Scientist: The target is a BlaI/MecI/CopY family transcriptional regulator from Eubacteriales: MNNKLSPTEYQFMEIIWEHPDGVSSFDIYNQFSQSLSAKSTILSRIVKKGYARCEHKGKQVYYYANLTKRDYEKLIIQEDIKQKMGFNSFQKLFAAFCGKKGLTENQANQLRKLIEEMEDDE

The starting binder is a nanobody: QVQLVESGGGLVQPGGSLRLSCVASGFTISDSVMNWFRQAPGKEREFVAGVIVKFGRPYYADSVKGRFTVSRDDAKNTVYLQMNSLKPEDTGVYYCKRQDIYTGDDLWGQGTQVTVSS

Co-folded model of the target and the binder:
């Protein structure tokens, strides 16, 4: 099961990352064309996934990131490596690398593919 | 077999301090989002503080920033909430919540009561 942000969720999350001191739901909603209920659902999913939090300030809702954009991207790379290489341990990859042989050509190609897939994931 | 157990709650005077513990069993916290929530009587559960353990940078609700500190001990598989300068509005049941960072699966503790009153 994958806890990644969808392409649309990522677009909303990028607004949150641009406002380290918080951003209102109104200011997020004004940047997108979906219905109000769809926008509310998208933000709710981001919060449920743990990447953002919200606080009610009067009748307004403010959103804050729980991690940087860079940290999120590192997490997604690590998750994709674990899932696509069939091992649940990043340590097994490092153990293979720290052996006398380093990365095999197949391991290097798999890593290249994962990086390409993450850059094209929309 | 998979569980979270909070402890460290109690009755304390305004201005006092408490340290809550959340001990995880049946999994390691290394792949977790660990959050603290609280629920005052008659109110909904609200976020207090948390950390994505892998990145180690805690985050806080505005109402507790500067007074509360999240820390962890990976060897004891435990997350802590140090609560200083406690106020009556901090009163409530404090819950530890774990979310698996890869699957999104949630796990809640049973909660520990914190009461701040004269």
């Amino acid at each position: 099961m994958n806890n990644k942000l969808s392409p649309t969720e990522y677009q909303f999350m990028e607004i949150i990352w641009e406002h380290p001191d918080g951003v209102s739901s109104f200011d997020i909603y004004n940047q997108f064309s979906q219905s109000l209920s769809a926008k509310s659902t998208i933000l709710s999913r981001i919060v449920k996934k743990g990447y953002a939090r919200c606080e009610h300030k009067g009748k307004q809702v403010y959103y804050y990131a729980n991690l940087t954009k860079r940290d999120y991207e590192k997490l997604i790379i690590q998750e994709d490596i674990k899932q696509k290489m069939g091992f649940n341990s990043f340590q097994k990859l490092f153990a293979a690398f720290c052996g006398k042989k380093g990365l095999t050509e197949n391991q290097a190609n798999q890593l290249r593919k994962l990086i390409e897939e993450m850059e094209d994931d929309e | 077999q998979v569980q979270l157990v909070e402890s460290g709650g109690g009755l304390v005077q305004p201005g006092g301090s408490l340290r809550l513990s959340c001990v995880a069993s049946g999994f390691t916290i290394s792949d977790s989002v660990m959050n603290w929530f609280r629920q005052a009587p008659g109110k909904e559960r609200e976020f207090v503080a948390g950390v994505i353990v892998k990145f180690g940078r805690p985050y806080y609700a505005d109402s507790v920033k500067g007074r509360f500190t999240v820390s962890r001990d990976d060897a004891k598989n435990t997350v802590y909430l140090q609560m200083n300068s406690l106020k009556p509005e901090d009163t409530g049941v404090y819950y530890c919540k774990r979310q698996d960072i890869y699957t999104g699966d949630d796990l809640w503790g049973q909660g520990t009561q914190v009461t701040v009153s004269s």

How does it sit?

Colleague: All structures and outcomes here are computed predictions, not measurements. Numbering is sequential along each chain, not by an antibody scheme.

In the binder's CDR2, I52, K54 and F55 cover target N66, L67, D71 and L75. Binder R57 forms a salt bridge with target D71, and Y59 lies against target R53 and N66. In CDR3, Q99 hydrogen-bonds to the target backbone at K48 and G50, while I101 and Y102 meet target N3 and L75. Framework F47 rests on target R53, and D62 pairs with target K57.

Scientist: What does I52->Y do in the binder?

Colleague: It is predicted to be harmful. Tyrosine keeps target L67 and trades N66 for G50, Y51 and L75. However, binder Q99 loses target K49 and G50, and I101 loses target L75, so the larger side chain may displace CDR3.

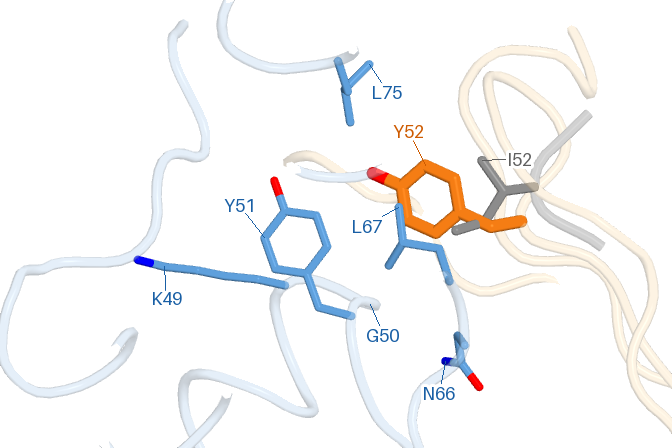
I52->Y near target G50, Y51, L67 and L75, with the old side chain gray, the new one orange and target residues blue. Throughout, dashed lines are the polar contacts of just the one model drawn; the description keeps to bonds found in a majority of the models.

Scientist: And I52->F with D106->Q?

Colleague: The calculation favors this mutant, which becomes the parent sequence for further mutations. Phenylalanine lies against target Y51, L67 and L75, a plausible home for a nonpolar ring. CDR3 loses contacts with target G50 and L75, but Y102 gains a backbone hydrogen bond to target N2. Q106 only grazes target K48, where aspartate had no lasting partner. This pair alone cannot assign the credit.

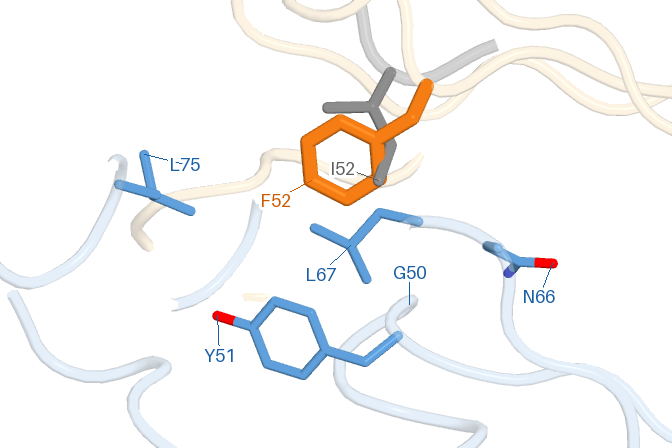
I52->F beside target Y51, L67 and L75.

Scientist: What about F52->Y with Y59->E?

Colleague: The modelled interaction gets much weaker. The parent's two rings cover target Y51, L67, L75, R53 and N66. The mutant has no reliable placement, so contacts cannot show which mutation is responsible.

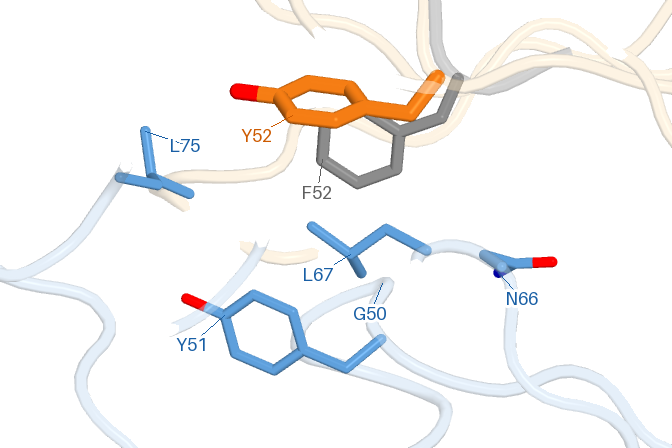
F52->Y beside target Y51, L67 and L75.

Scientist: Y59->H by itself?

Colleague: It is strongly disfavored by the calculation, and the binding position becomes uncertain. Histidine's smaller, more polar ring may be unable to span target R53 and N66 as tyrosine does.

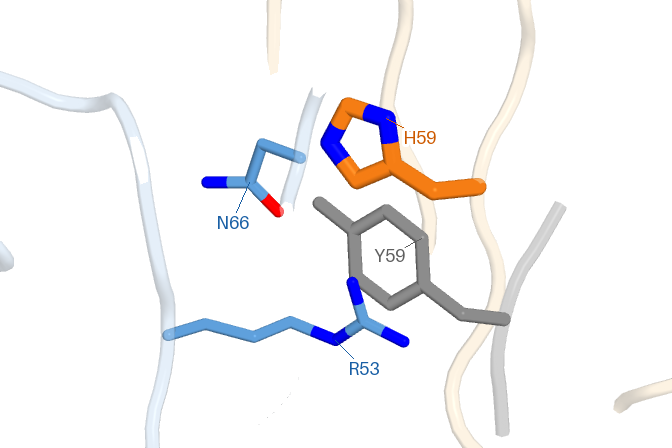
Y59->H next to target R53 and N66.

Scientist: How does Y59->K fare?

Colleague: It is predicted to be very harmful, with no dependable arrangement of the complex. Lysine removes the flat ring and would bring positive charge near target R53, either of which could matter.

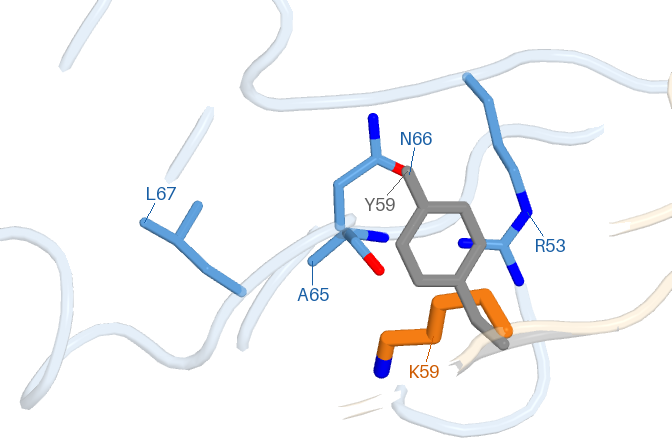
Y59->K overlaid on the parent's pose, near target R53 and N66.

Scientist: What happens with binder R57->K?

Colleague: It is predicted to be harmless but brings no gain, so the parent sequence keeps arginine. The salt bridge to target D71 disappears and lysine finds no stable partner, suggesting that the bridge contributes little.

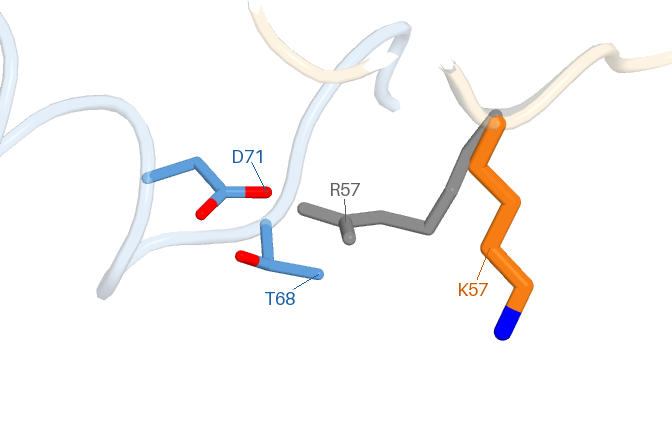
R57->K near target T68 and D71.

Scientist: And F55->N?

Colleague: The calculation strongly disfavors it and cannot place the binder with confidence. Phenylalanine rests on target L67 and D71, and a small polar amide probably cannot replace that broad surface.

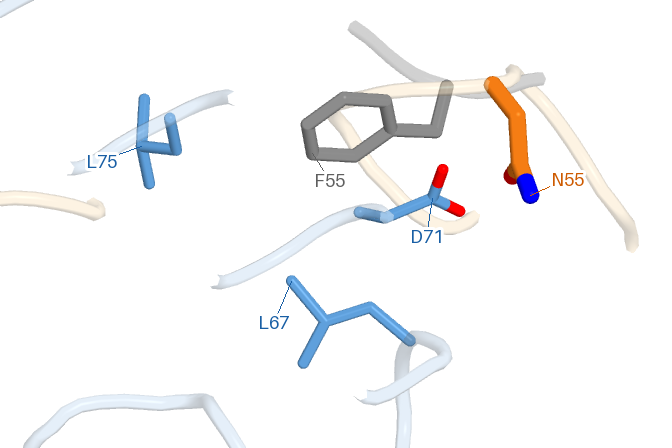
F55->N overlaid on the parent's pose, by target L67, D71 and L75.

Scientist: In CDR3, what does I101->V do?

Colleague: The modelled interaction gets stronger, and valine joins the parent sequence. The residue exchanges a backbone hydrogen bond to target N3 for contact with L75. Binder F52 gains target G50 and N66, and Y102 regains target L75. Trimming one carbon may let these neighbors settle closer.

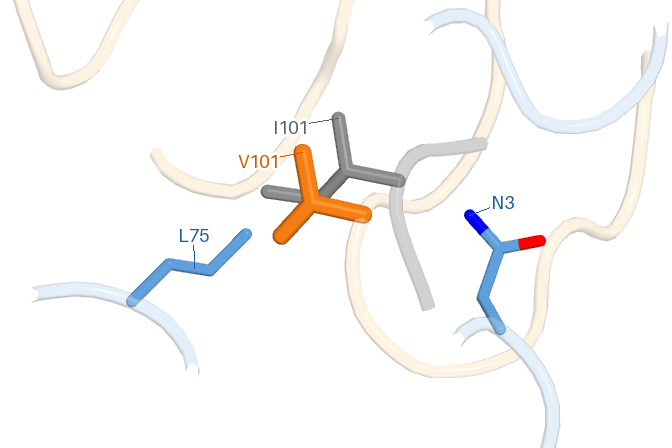
I101->V with target N3 and L75.

Scientist: What about R57->N with V101->F?

Colleague: Together they are predicted to be very harmful. N57 gives up the salt bridge and only brushes target N66 and D71. F101 keeps target L75, adding Y51 and a backbone hydrogen bond to N3. The contacts don't readily explain so large a drop, though the ring's bulk may contribute.

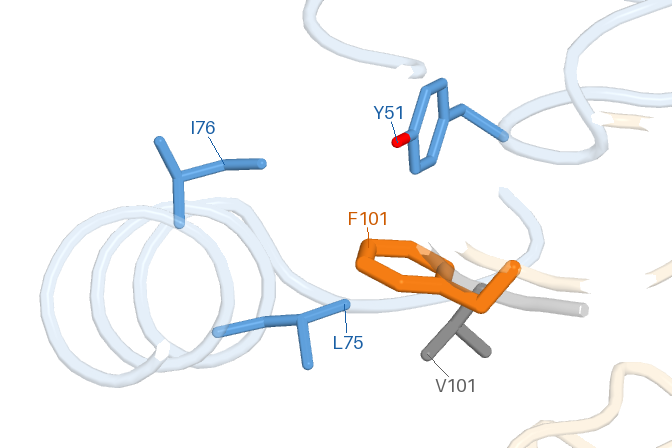
V101->F among target Y51, L75 and I76.

Scientist: F52->N with F55->K?

Colleague: This mutant is heavily disfavored by the calculation and has no trustworthy pose. In the parent, F52 covers target G50, Y51, N66 and L67, and F55 now covers target D71 and L75. Making both polar probably removes much of the buried nonpolar surface.

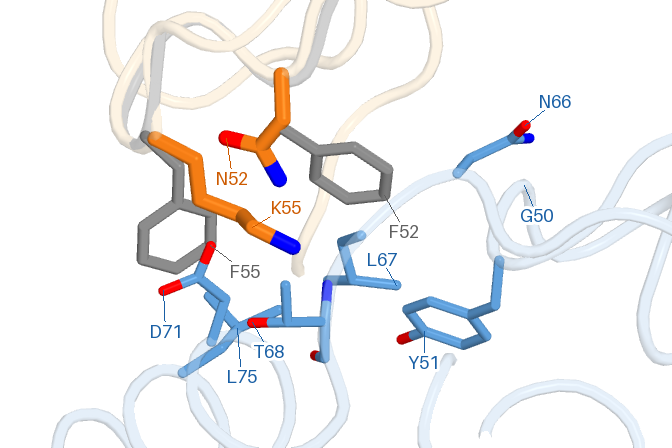
F52->N and F55->K overlaid on the parent's pose, near target Y51, L67, D71 and L75.

Scientist: How about Y102->T?

Colleague: The modelled interaction gets weaker. Threonine retains target M1 and E79 and the backbone bonds to N2 and N3, but no longer reaches L75. That reach seems to matter more than the hydrogen bond binder Q99 gains to the backbone of target K49.

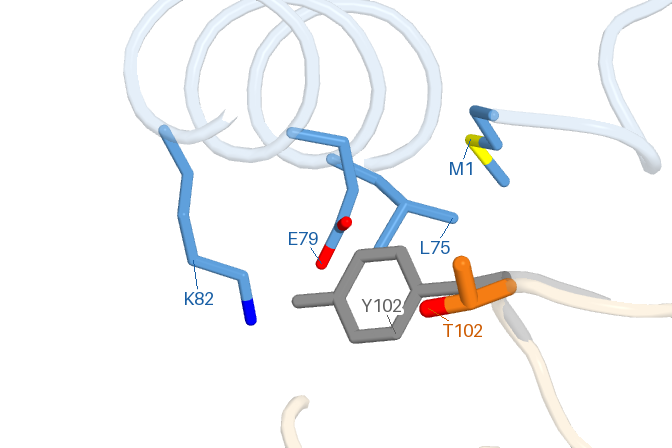
Y102->T near target M1, L75 and E79.

Scientist: And F52->G with Y59->F?

Colleague: The pair is predicted to be very harmful, leaving the placement unresolved. Glycine removes the ring facing target Y51 and L67, while phenylalanine removes a hydroxyl from the ring facing target R53 and N66. The former is the bigger chemical change, but their effects cannot be separated.

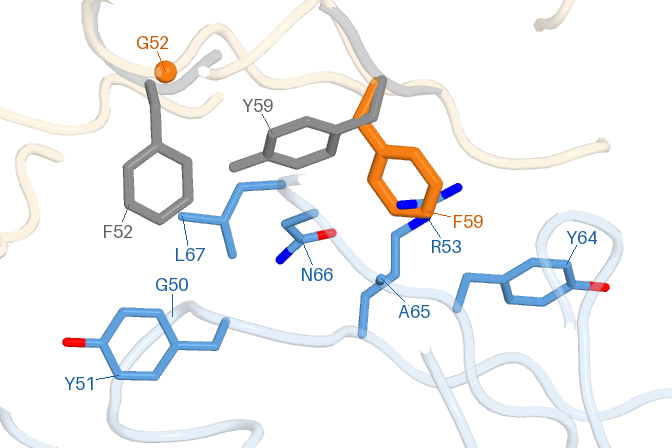
F52->G and Y59->F overlaid on the parent's pose, by target Y51, R53, N66 and L67.

Scientist: What does G104->L do?

Colleague: The modelled interaction is about unchanged, so glycine stays. Glycine merely skims target N3, whereas leucine lies against N2, N3 and K49. Binder Q99 and V101 gain hydrogen bonds, but Y102 loses its backbone bond to target N3, so the changes may cancel.

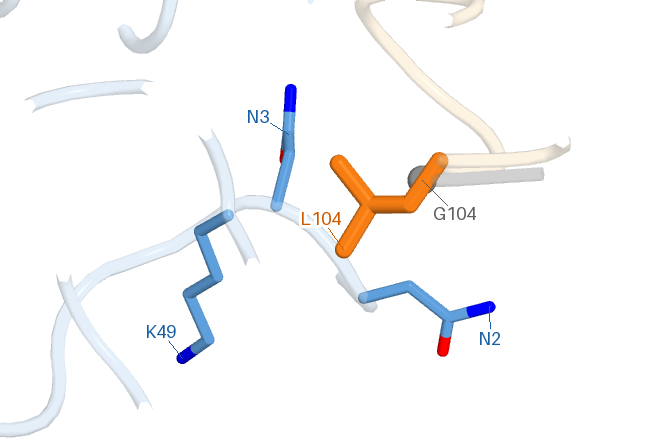
G104->L beside target N2, N3 and K49.

Scientist: Y102->L with T103->H?

Colleague: The calculation strongly disfavors them. Leucine keeps target N3, L75 and E79 but loses M1 and the backbone bond to N2. Histidine, like threonine, hardly engages the target. Binder V101 picks up target G50 and Y51, while F52 loses both along with N66, suggesting that this CDR3 change unsettles CDR2.

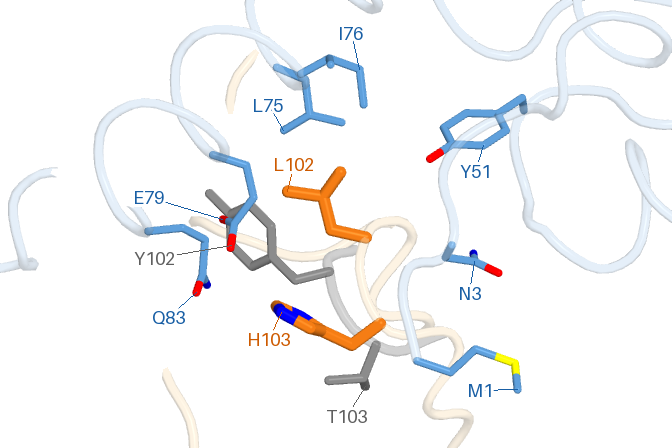
Y102->L and T103->H near target M1, N3, L75 and E79.

Scientist: In CDR1, what about V33->Q?

Colleague: It is predicted to be helpful and enters the parent sequence. Valine has no lasting contact, but the longer glutamine reaches target G50 and hydrogen-bonds to its backbone, which glycine leaves accessible. Binder F52 cedes that contact, while F55 gains target K74 and Q99 bonds to the backbone of target K49.

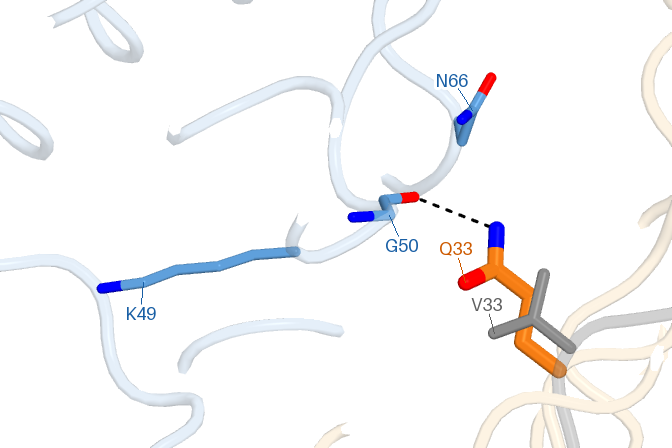
V33->Q with target K49, G50 and N66.

Scientist: And F55->Y?

Colleague: The modelled interaction gets far weaker, and no convincing pose emerges. Phenylalanine sits against the target helix at D71, K74 and L75, where an added hydroxyl may lack room or be costly to bury.

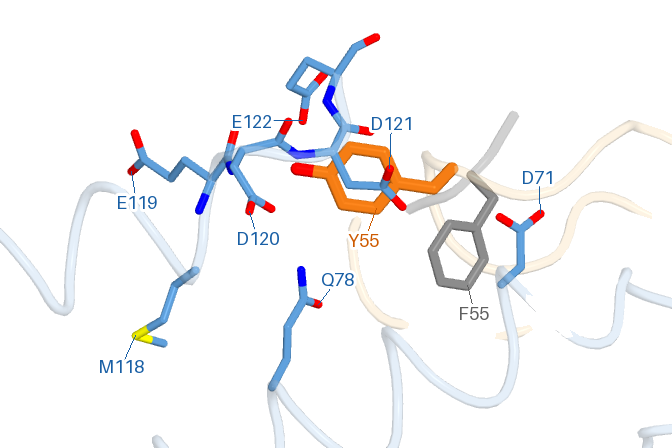
F55->Y overlaid on the parent's pose, with target D71, Q78 and M118 through E122.

Scientist: How do Y102->Q and G104->T fare together?

Colleague: They are predicted to be very harmful, and the binder's position is left in doubt. Glutamine removes the ring contacting target M1, L75 and E79, while threonine may restrict the loop near target N3. Either could contribute.

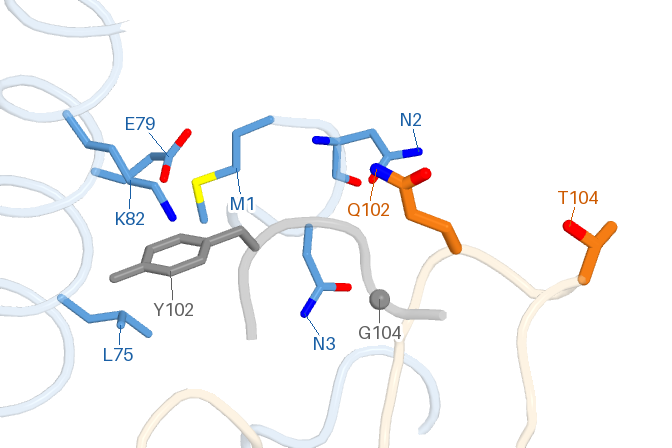
Y102->Q and G104->T overlaid on the parent's pose, near target M1, N3, L75 and E79.

Scientist: F52->K?

Colleague: It is strongly disfavored by the calculation, with no reliable complex to inspect. Lysine would put a charge where the ring covers target Y51, N66 and L67, probably a poor place for it to shed water.

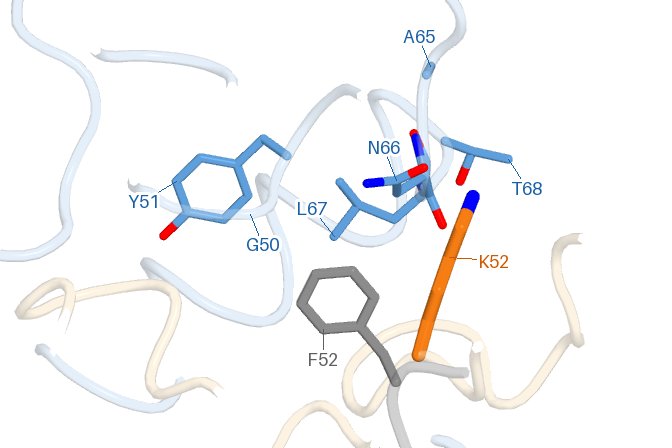
F52->K overlaid on the parent's pose, by target Y51, N66 and L67.

Scientist: What about F52->I, restoring the starting residue?

Colleague: The modelled interaction gets weaker. Isoleucine keeps target L67 but loses Y51 and N66. Binder F55 also loses target K74, and Y102 loses target M1. This isolates an advantage for phenylalanine, at least in this parent sequence.

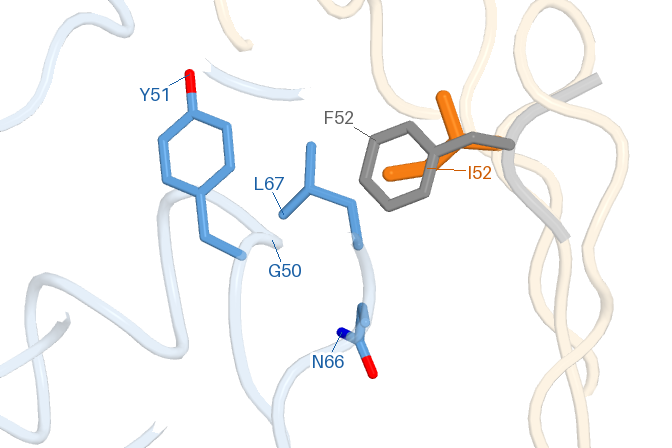
F52->I beside target Y51, N66 and L67.

Scientist: Which design comes out best overall?

Colleague: The one carrying V33->Q, I52->F, I101->V and D106->Q. Its modelled interaction is much stronger than the starting design's, and its interface is confidently predicted.

Its sequence is: QVQLVESGGGLVQPGGSLRLSCVASGFTISDSQMNWFRQAPGKEREFVAGVFVKFGRPYYADSVKGRFTVSRDDAKNTVYLQMNSLKPEDTGVYYCKRQDVYTGDQLWGQGTQVTVSS

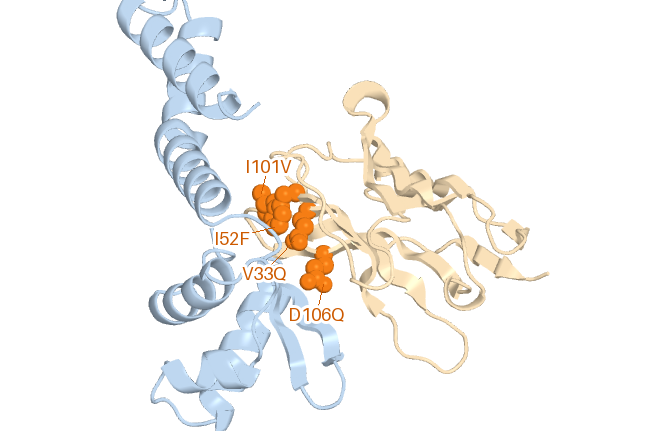
The final complex, with the target pale blue, the binder pale orange and side chains that differ from the start as orange spheres.

Scientist: So what does this target want from a binder?

Colleague: The predictions favor three aromatic residues in CDR2: F52 against target Y51, N66 and L67, F55 against the target helix at D71, K74 and L75, and Y59 across target R53 and N66. In CDR3 they favor a compact valine at 101 and a tyrosine at 102, both reaching target L75. At binder position 33, they favor a glutamine that can hydrogen-bond to the backbone of target G50.

Binder position 57 tolerates lysine and 104 tolerates leucine, while the contribution of Q106 is unresolved. The calculations argue against adding a hydroxyl to either phenylalanine, placing lysine at 52 or asparagine at 55, replacing Y59 with histidine or lysine, and shortening Y102 to threonine.